The target is a DapH/DapD/GlmU-related protein from Micromonospora, possibly a single domain of it.

Target sequence: MTDVHWASHDGAQIAASADVDERATIRPGTRVWHLAQVREHASAGRNCVIGRGAYVGPGVRLGDNVKLQNHALVYEPAELADGSSSGRPRCSRTTSTRARSPRRGG

Starting nanobody (VHH), numbered sequentially along the chain: EVQLLESGGGLVQPGGSLRLSCAASGRTDIVKSIGWFRQAPGKGREFVATIRWRLAITYYGDSVKGRFTISRDNSKNTAYLQMNSLRAEDTAVYYCAASSFGTRVLLRESEYDYWGQGTQVTVSS

This is the structural model for those sequences.
């Protein structure tokens, strides 16, 4: 059995191997799994899952309850609305591949 | 340049508590992480705990998880290690260390580029 070595961050859990830039925002309840990377100025809302090896690009905005599958790649300028999930997002100029349309600030 | 000054070490009975402090001075704006390491006589240096400075992300070595708590006070540029339920095997010189780079939660010892002088903690009846 392989244990996850969790670090604690204000009610969020971040795997010891994850790379989270100091300028990112991770809200309570969110889990950032092994080898995930969260770039500068990216934000994740409450209760998200940032899967193993997932990449959250600079300035990307994730709402609450967003689930990124293992190895998901989310590039700027993506914004994913609350409750979105993403397995393998393609390069998108505005939205995730399946999550419903976040209206910007809407 | 970053200077680290540890304090709070001493002699304590098993089951007791101590609070170590690590005051950072100089170019503290470049500090990304503060870690605590310890070295018992005749042993290699062991990772104890780390905190990412800006985000306060904390992580603990297995031997201290649940007993030690790392924290920091940005306004004082100081990190703290609260050590509870101390045991004889916690006896060691405790070192504060800082890293000016790297964004992973758990860094290798070699990635800490600034080190304090160490403070002795002795747990004895």
């Amino acid at each position: 059995m392989t244990d996850v070595h969790w670090a604690s961050h204000d009610g969020a859990q971040i795997a010891a191997s994850a790379d989270v830039d100091e300028r990112a925002t991770i809200r309570p309840g969110t889990r950032v799994w092994h080898l995930a990377q969260v770039r500068e100025h990216a934000s994740a809302g409450r209760n998200c899952v940032i899967g193993r090896g997932a990449y959250v690009g600079p300035g990307v905005r994730l709402g609450d309850n967003v689930k990124l599958q293992n190895h998901a790649l989310v590039y700027e300028p993506a914004e994913l609305a609350d409750g979105s999930s993403s397995g393998r997002p393609r390069c998108s100029r505005t939205t995730s591949t399946r999550a419903r349309s976040p209206r910007r600030g809407g | 340049e970053v200077q680290l000054l540890e304090s709070g070490g001493g002699l304590v009975q098993p089951g007791g508590s101590l609070r170590l402090s690590c005051a950072a001075s100089g170019r503290t704006d470049i500090v990304k992480s503060i870690g605590w390491f310890r070295q018992a006589p005749g042993k290699g240096r062991e990772f104890v705990a780390t905190i990412r400075w800006r985000l306060a992300i904390t992580y603990y070595g297995d031997s201290v998880k649940g007993r030690f708590t790392i924290s920091r006070d940005n306004s004082k540029n100081t990190a703290y290690l609260q050590m509870n339920s101390l045991r004889a095997e916690d006896t060691a010189v405790y070192y504060c260390a800082a890293s000016s780079f790297g964004t992973r939660v758990l860094l290798r010892e070699s990635e800490y580029d600034y080190w304090g002088q160490g403070t002795q903690v002795t747990v004895s009846s």

All structures and changes in binding described here are computed predictions, not measurements.

## Candidate 1: L55N

L55N is expected to be a weaker binder than the starting design. In CDR2, L55 rests against the target's H9 and E22 and forms a backbone hydrogen bond to H9. With asparagine, the complex cannot be modelled with confidence, suggesting that a polar amide is a poor substitute for this hydrophobic contact.

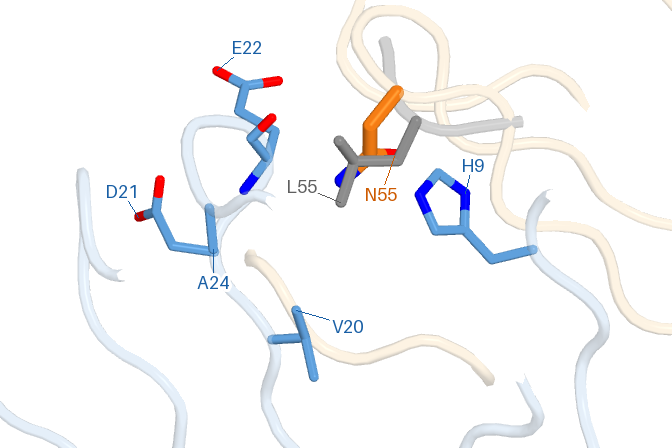
L55N near target H9 and E22, with the old side chain gray, the new one orange and the target's residues blue. Here and below, any dashes link polar atoms that lie close in one sampled model; the text goes by what most predictions agree on, which may be fewer bonds.

## Candidate 2: I57L

I57L also comes out behind in the prediction. The CDR2 isoleucine lies against H9 and I14 in the target's strands, whereas the leucine variant has no reliable pose. The two are equally large and similarly hydrophobic, so branching probably matters here.

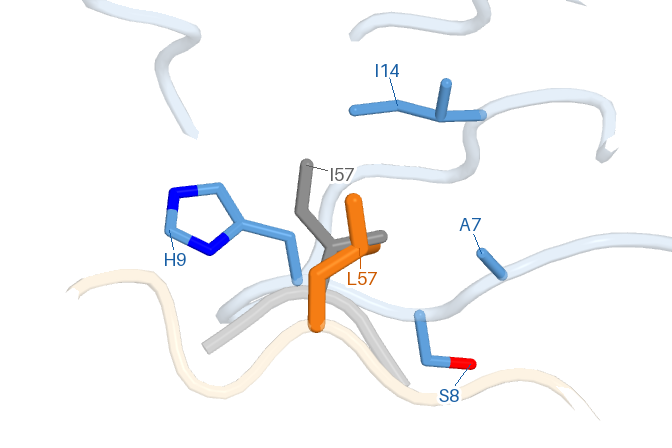
I57L beside target H9 and I14.

## Candidate 3: R52D

With R52D, computed binding goes down sharply. R52, in CDR2, donates a hydrogen bond to the backbone of target V20, and the variant's placement is uncertain. Aspartate is short, cannot donate that bond, and is probably unwelcome near the target's acidic D19, D21 and E22.

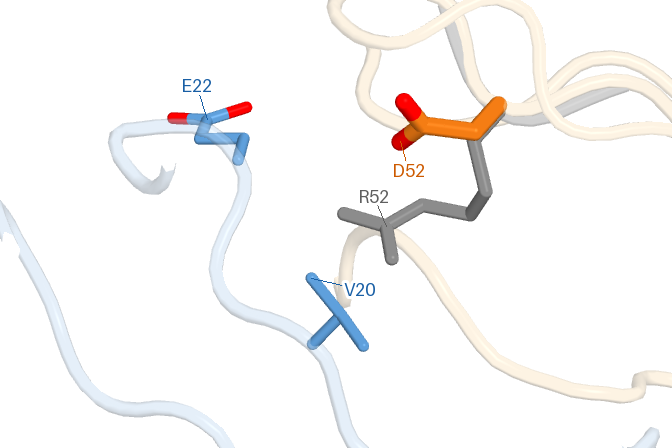
R52D laid onto the parent's pose, with target V20 and E22.

## Candidate 4: A56D

A56D scores above the parent and replaces it. In CDR2, A56 only grazes target S8, while D56 makes a backbone hydrogen bond to target H9. The binder's L55 gives up its own bond to H9, I57 gains contact with target V20, and K32 loses its close contact with target E22. The benefit may come from this resettling of the loop.

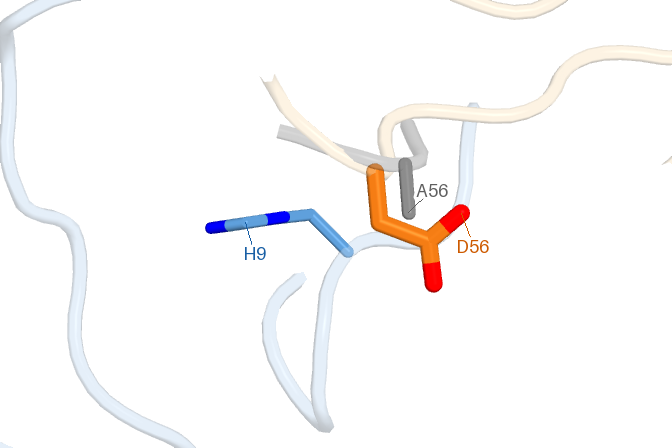
A56D next to target H9.

## Candidate 5: T103R

T103R is inferior by the score. In CDR3, threonine's hydrogen bond to target D19 becomes a salt bridge, but the binder's R54 loses its salt bridge to E22, I57 leaves V20, and R104 leaves D19. The new charge pair apparently does not repay the disturbance around it.

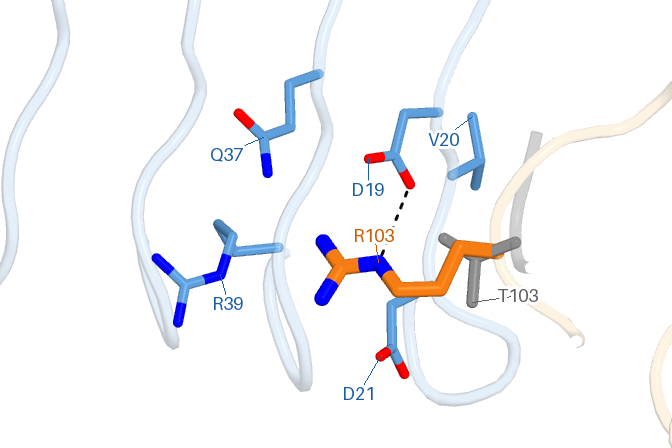
T103R with target D19, V20 and D21.

## Candidate 6: R54E

R54E falls far behind in the prediction. In the parent, this CDR2 arginine lies along target E22 and forms a salt bridge with it. Glutamate yields no dependable model of the complex, plausibly because attraction turns into repulsion.

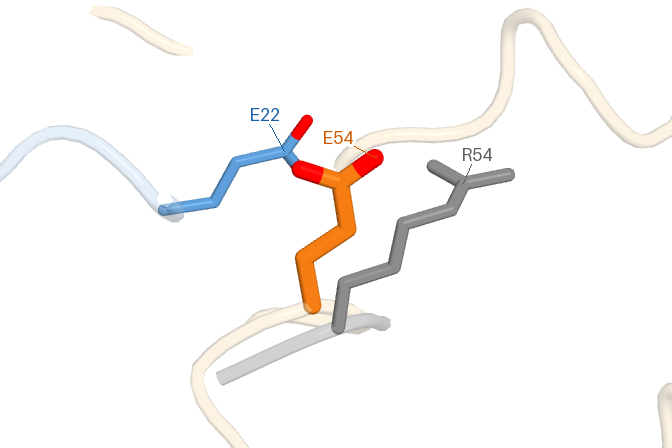
R54E overlaid on the parent's pose, beside target E22.

## Candidate 7: L106M

Computed binding goes down with L106M. At this CDR3 position, methionine keeps both of leucine's interactions with target A16, a backbone-to-backbone hydrogen bond and a close contact. The only loss is elsewhere, between binder I57 and target V20, so the local contacts do not explain the drop.

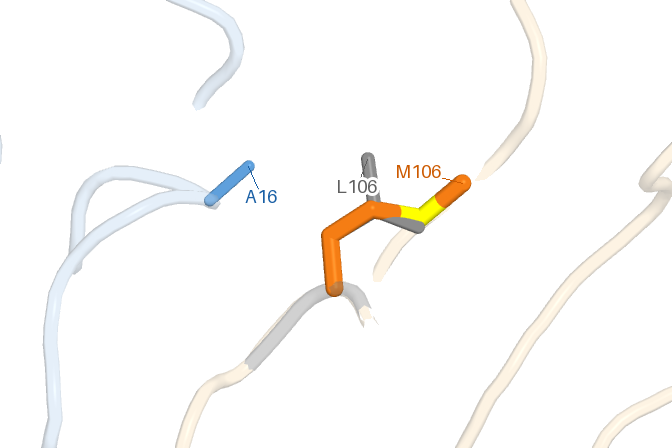
L106M at target A16.

## Candidate 8: R104M

R104M is expected to be a much weaker binder. R104, in CDR3, sits against target D19, and with methionine no trustworthy pose emerges. Methionine is also long and flexible but lacks arginine's charge and hydrogen-bond donors, which this acidic loop likely favors.

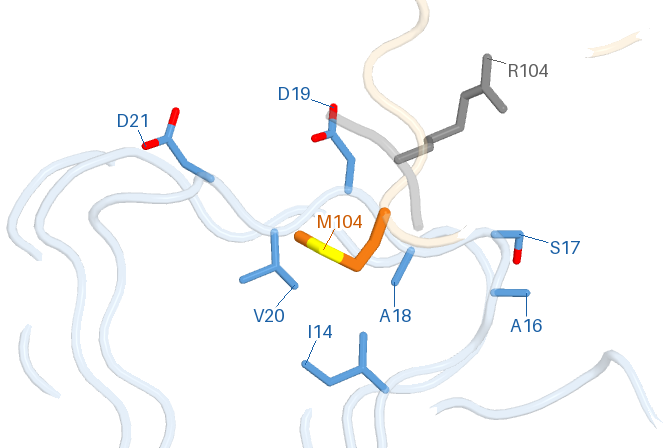
R104M alongside target S17, A18 and D19.

## Candidate 9: V105L

V105L scores far below the parent. The CDR3 valine nestles among the target's A7, I14 and A16 while its backbone pairs with that of A18. The leucine variant cannot be placed reliably. The space may be too tight for an extra carbon, or the backbone pairing may need a beta-branched residue.

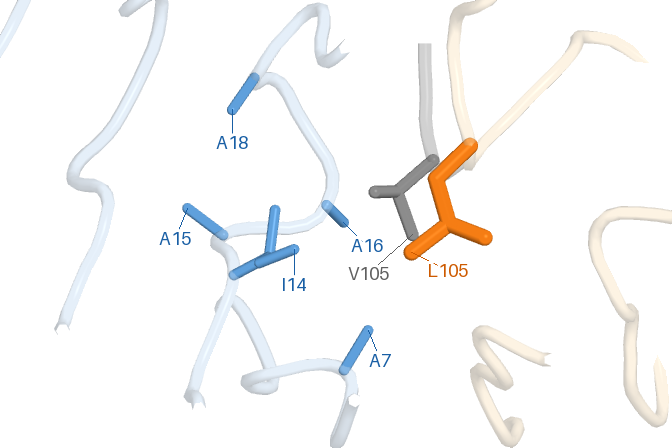
V105L among target A7, I14, A16 and A18.

## Candidate 10: T103K

T103K comes out about level with the parent, which is kept. Lysine touches target D19 without threonine's hydrogen bond. Binder V105 gains a backbone bond with A16 but loses I14, while I57 loses V20 and R104 loses D19. As with arginine, a positive charge here brings no net predicted gain.

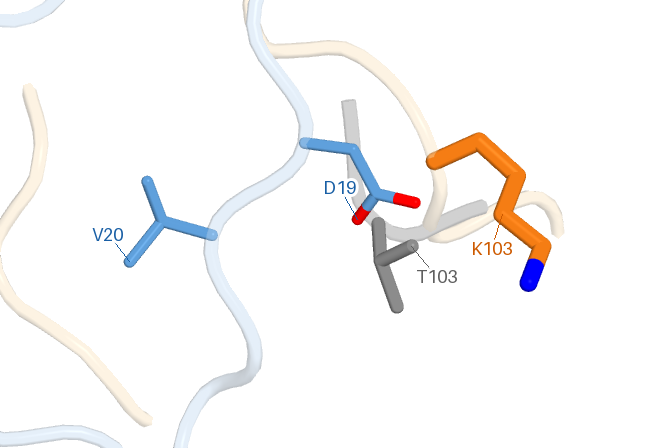
T103K near target D19 and V20.

## Candidate 11: L55I

L55I is far superior by the score and becomes the parent. Isoleucine touches the same target residues as leucine, H9 and E22. Elsewhere, binder D62 gains a hydrogen bond to target H5, and R104 loses contact with D19. These shifts hardly account for so large a gain; beta branching may fit the surface better or steady CDR2.

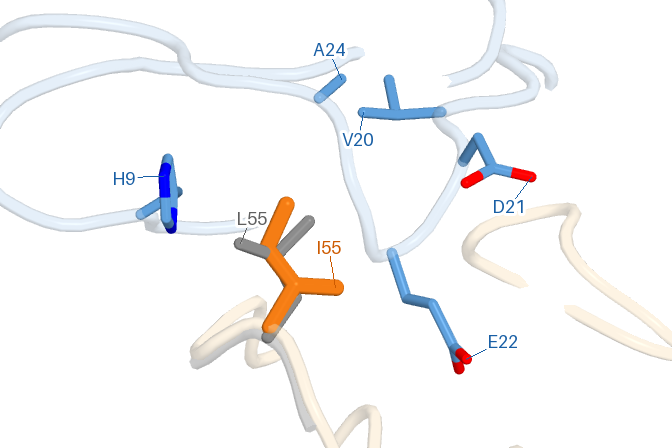
L55I by target H9 and E22.

## Candidate 12: D56A

D56A, a return to the original residue, scores below the parent, so aspartate stays. Alanine retains the backbone hydrogen bond to target H9, which means that bond alone cannot explain aspartate's advantage. An effect on loop shape or electrostatics is possible.

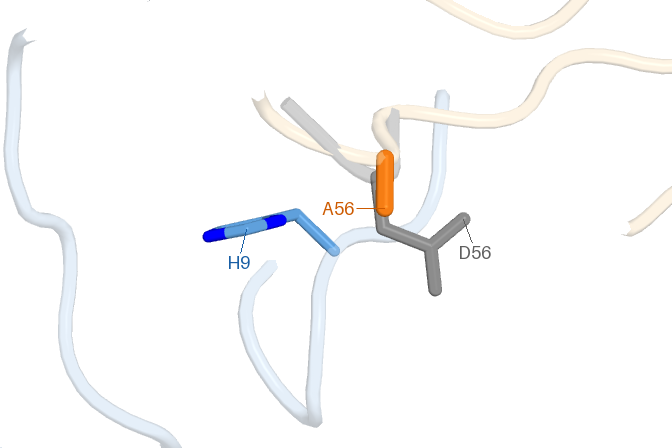
D56A beside target H9.

## Candidate 13: L106P

L106P comes out ahead in the prediction and is carried forward. Proline, which has no backbone NH, gives up leucine's hydrogen bond and contact with target A16 and makes no lasting contact itself.

Its neighbors gain instead: T103 pairs with the backbone of target V20, and R104 lies against S17 and bonds to its backbone. Meanwhile, binder Y59 loses A16, D62 loses its bond to H5, and V105 loses A7. Proline may hold CDR3 in a favorable shape that flexible leucine and methionine do not enforce.

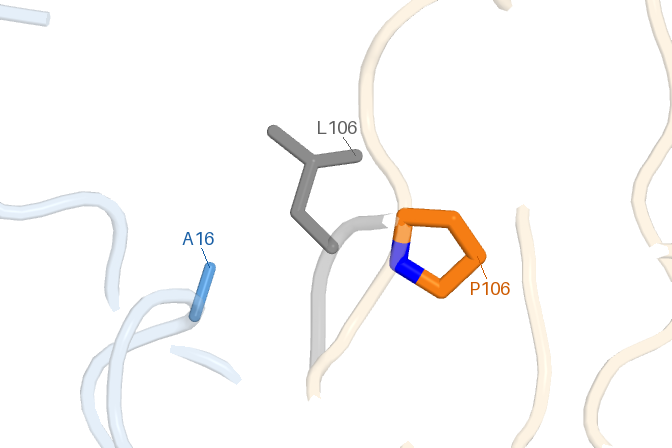
L106P near target A16.

## Candidate 14: I55L

Reverting with I55L makes computed binding go down. Both residues again touch target H9 and E22, so the contacts do not distinguish them. The preference for isoleucine persists with proline in CDR3, and I55 is retained.

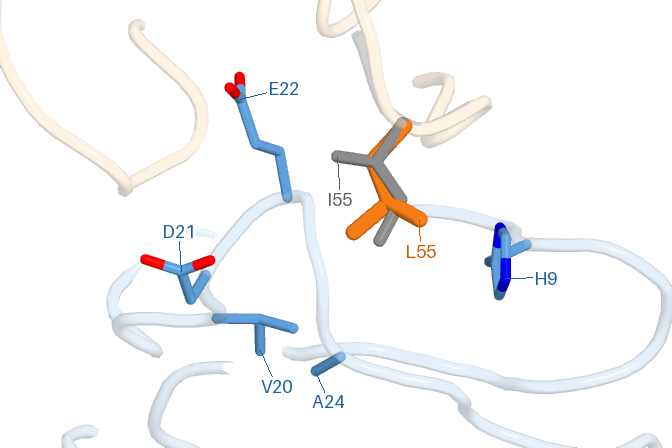
I55L next to target H9 and E22.

## Candidate 15: R52N

R52N is far inferior by the score. Without the arginine that bonds to the backbone of target V20, the pose is again unresolved. Asparagine is neutral and can donate hydrogen bonds, so repulsion was probably not aspartate's only problem: the site seems to need arginine's reach, its positive charge, or both.

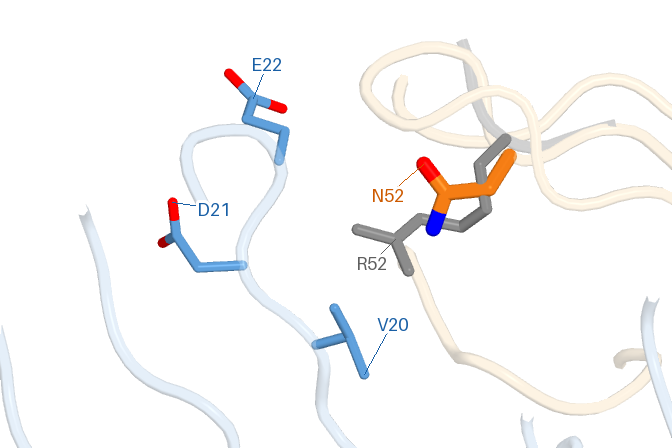
R52N superimposed on the parent's pose, with target V20, D21 and E22.

## Candidate 16: I57S

I57S is expected to be a far weaker binder. I57 now touches the target's H9, I14 and V20, while serine leaves the binding mode in doubt. A small polar group presumably cannot cover this largely hydrophobic patch. Taken with the leucine result, both bulk and shape appear to count.

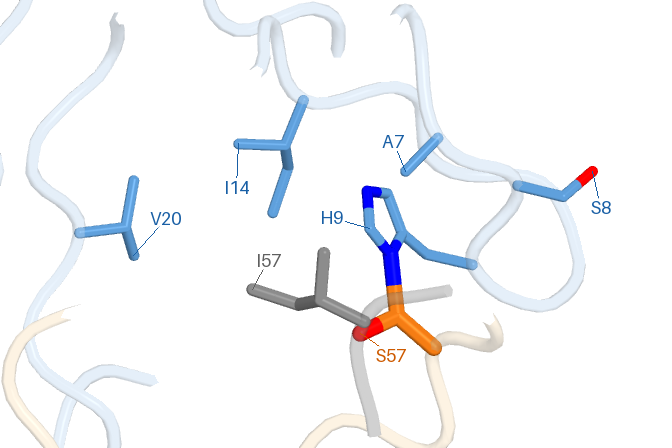
I57S facing target H9, I14 and V20.

## Candidate 17: Y59F

Y59F leaves computed binding essentially unchanged, and the parent keeps tyrosine. At this CDR2 position, phenylalanine still lies across the target's H5, W6 and A7 but lacks the hydrogen bond to H5. The hydroxyl therefore seems to add little to what the ring provides.

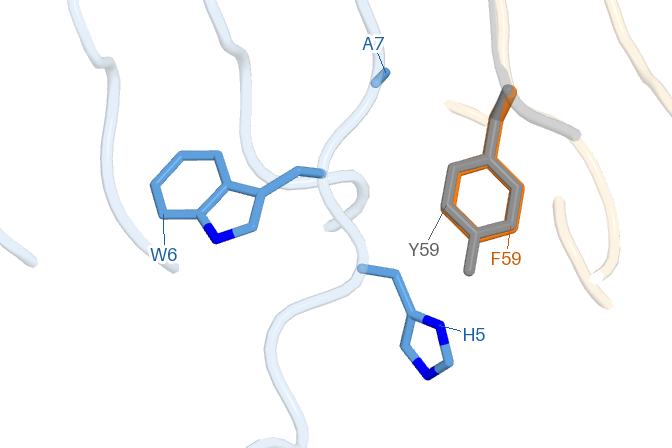
Y59F against target H5, W6 and A7.

## Candidate 18: R54G

R54G comes out behind in the prediction. In this parent, R54 rests against target E22 without a salt bridge, and glycine hardly reaches it. The penalty is milder than for glutamate, though on a different parent, consistent with lost contact costing less than a repulsive charge.

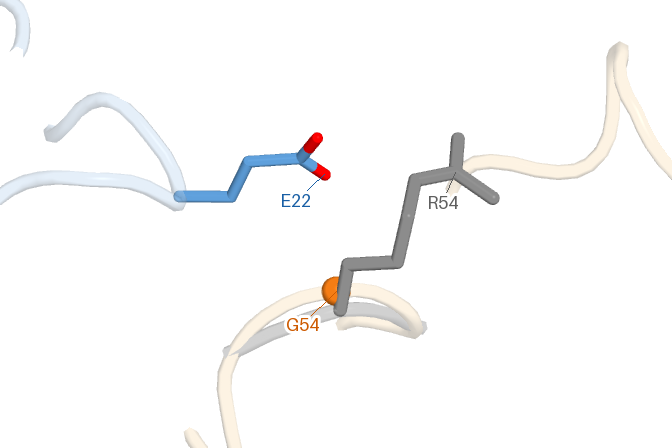
R54G near target E22.

## What the predictions favor

The best design carries L55I/A56D/L106P. It scores far above the starting nanobody, and its interface is modelled with confidence.

Final sequence: EVQLLESGGGLVQPGGSLRLSCAASGRTDIVKSIGWFRQAPGKGREFVATIRWRIDITYYGDSVKGRFTISRDNSKNTAYLQMNSLRAEDTAVYYCAASSFGTRVPLRESEYDYWGQGTQVTVSS

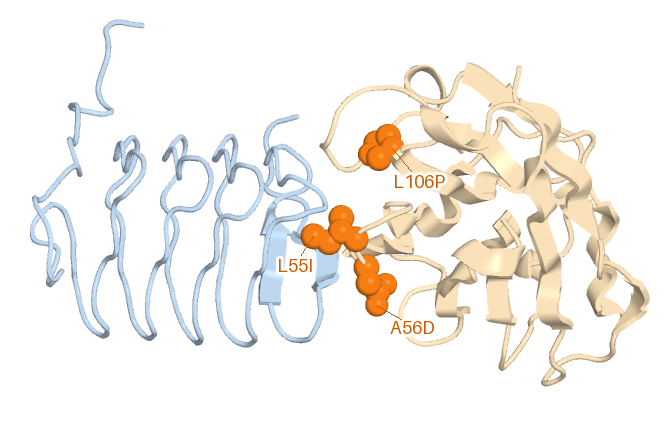
The final complex, with the target pale blue, the binder pale orange and the side chains that differ from the start as orange spheres.

CDR2 and CDR3 carry the modelled interface. Along the target's acidic loop from D19 to E22, the predictions favor arginine at binder positions 52, 54 and 104: R52 bonds to the V20 backbone, R54 meets E22, and R104 contacts S17 and D19. Extra positive charge at 103 does not help, and threonine suffices to bond with D19 and the V20 backbone.

For nonpolar contacts, the preference is for beta-branched side chains: I55 against target H9 and E22, I57 against H9, I14 and V20, and V105 at A16. Tyrosine and phenylalanine serve about equally at 59, over target H5, W6 and A7. Binder T58 pairs with the backbone of target S8, and L107 touches H5 and A16, though neither was varied. Aspartate at 56 and proline at 106 are favored, possibly for how they shape their loops.

The predictions argue against acidic residues at 52 or 54, neutral replacements for the three arginines, and small polar residues at 55 or 57. They also disfavor leucine at 55, 57 and 105, however conservative that substitution looks.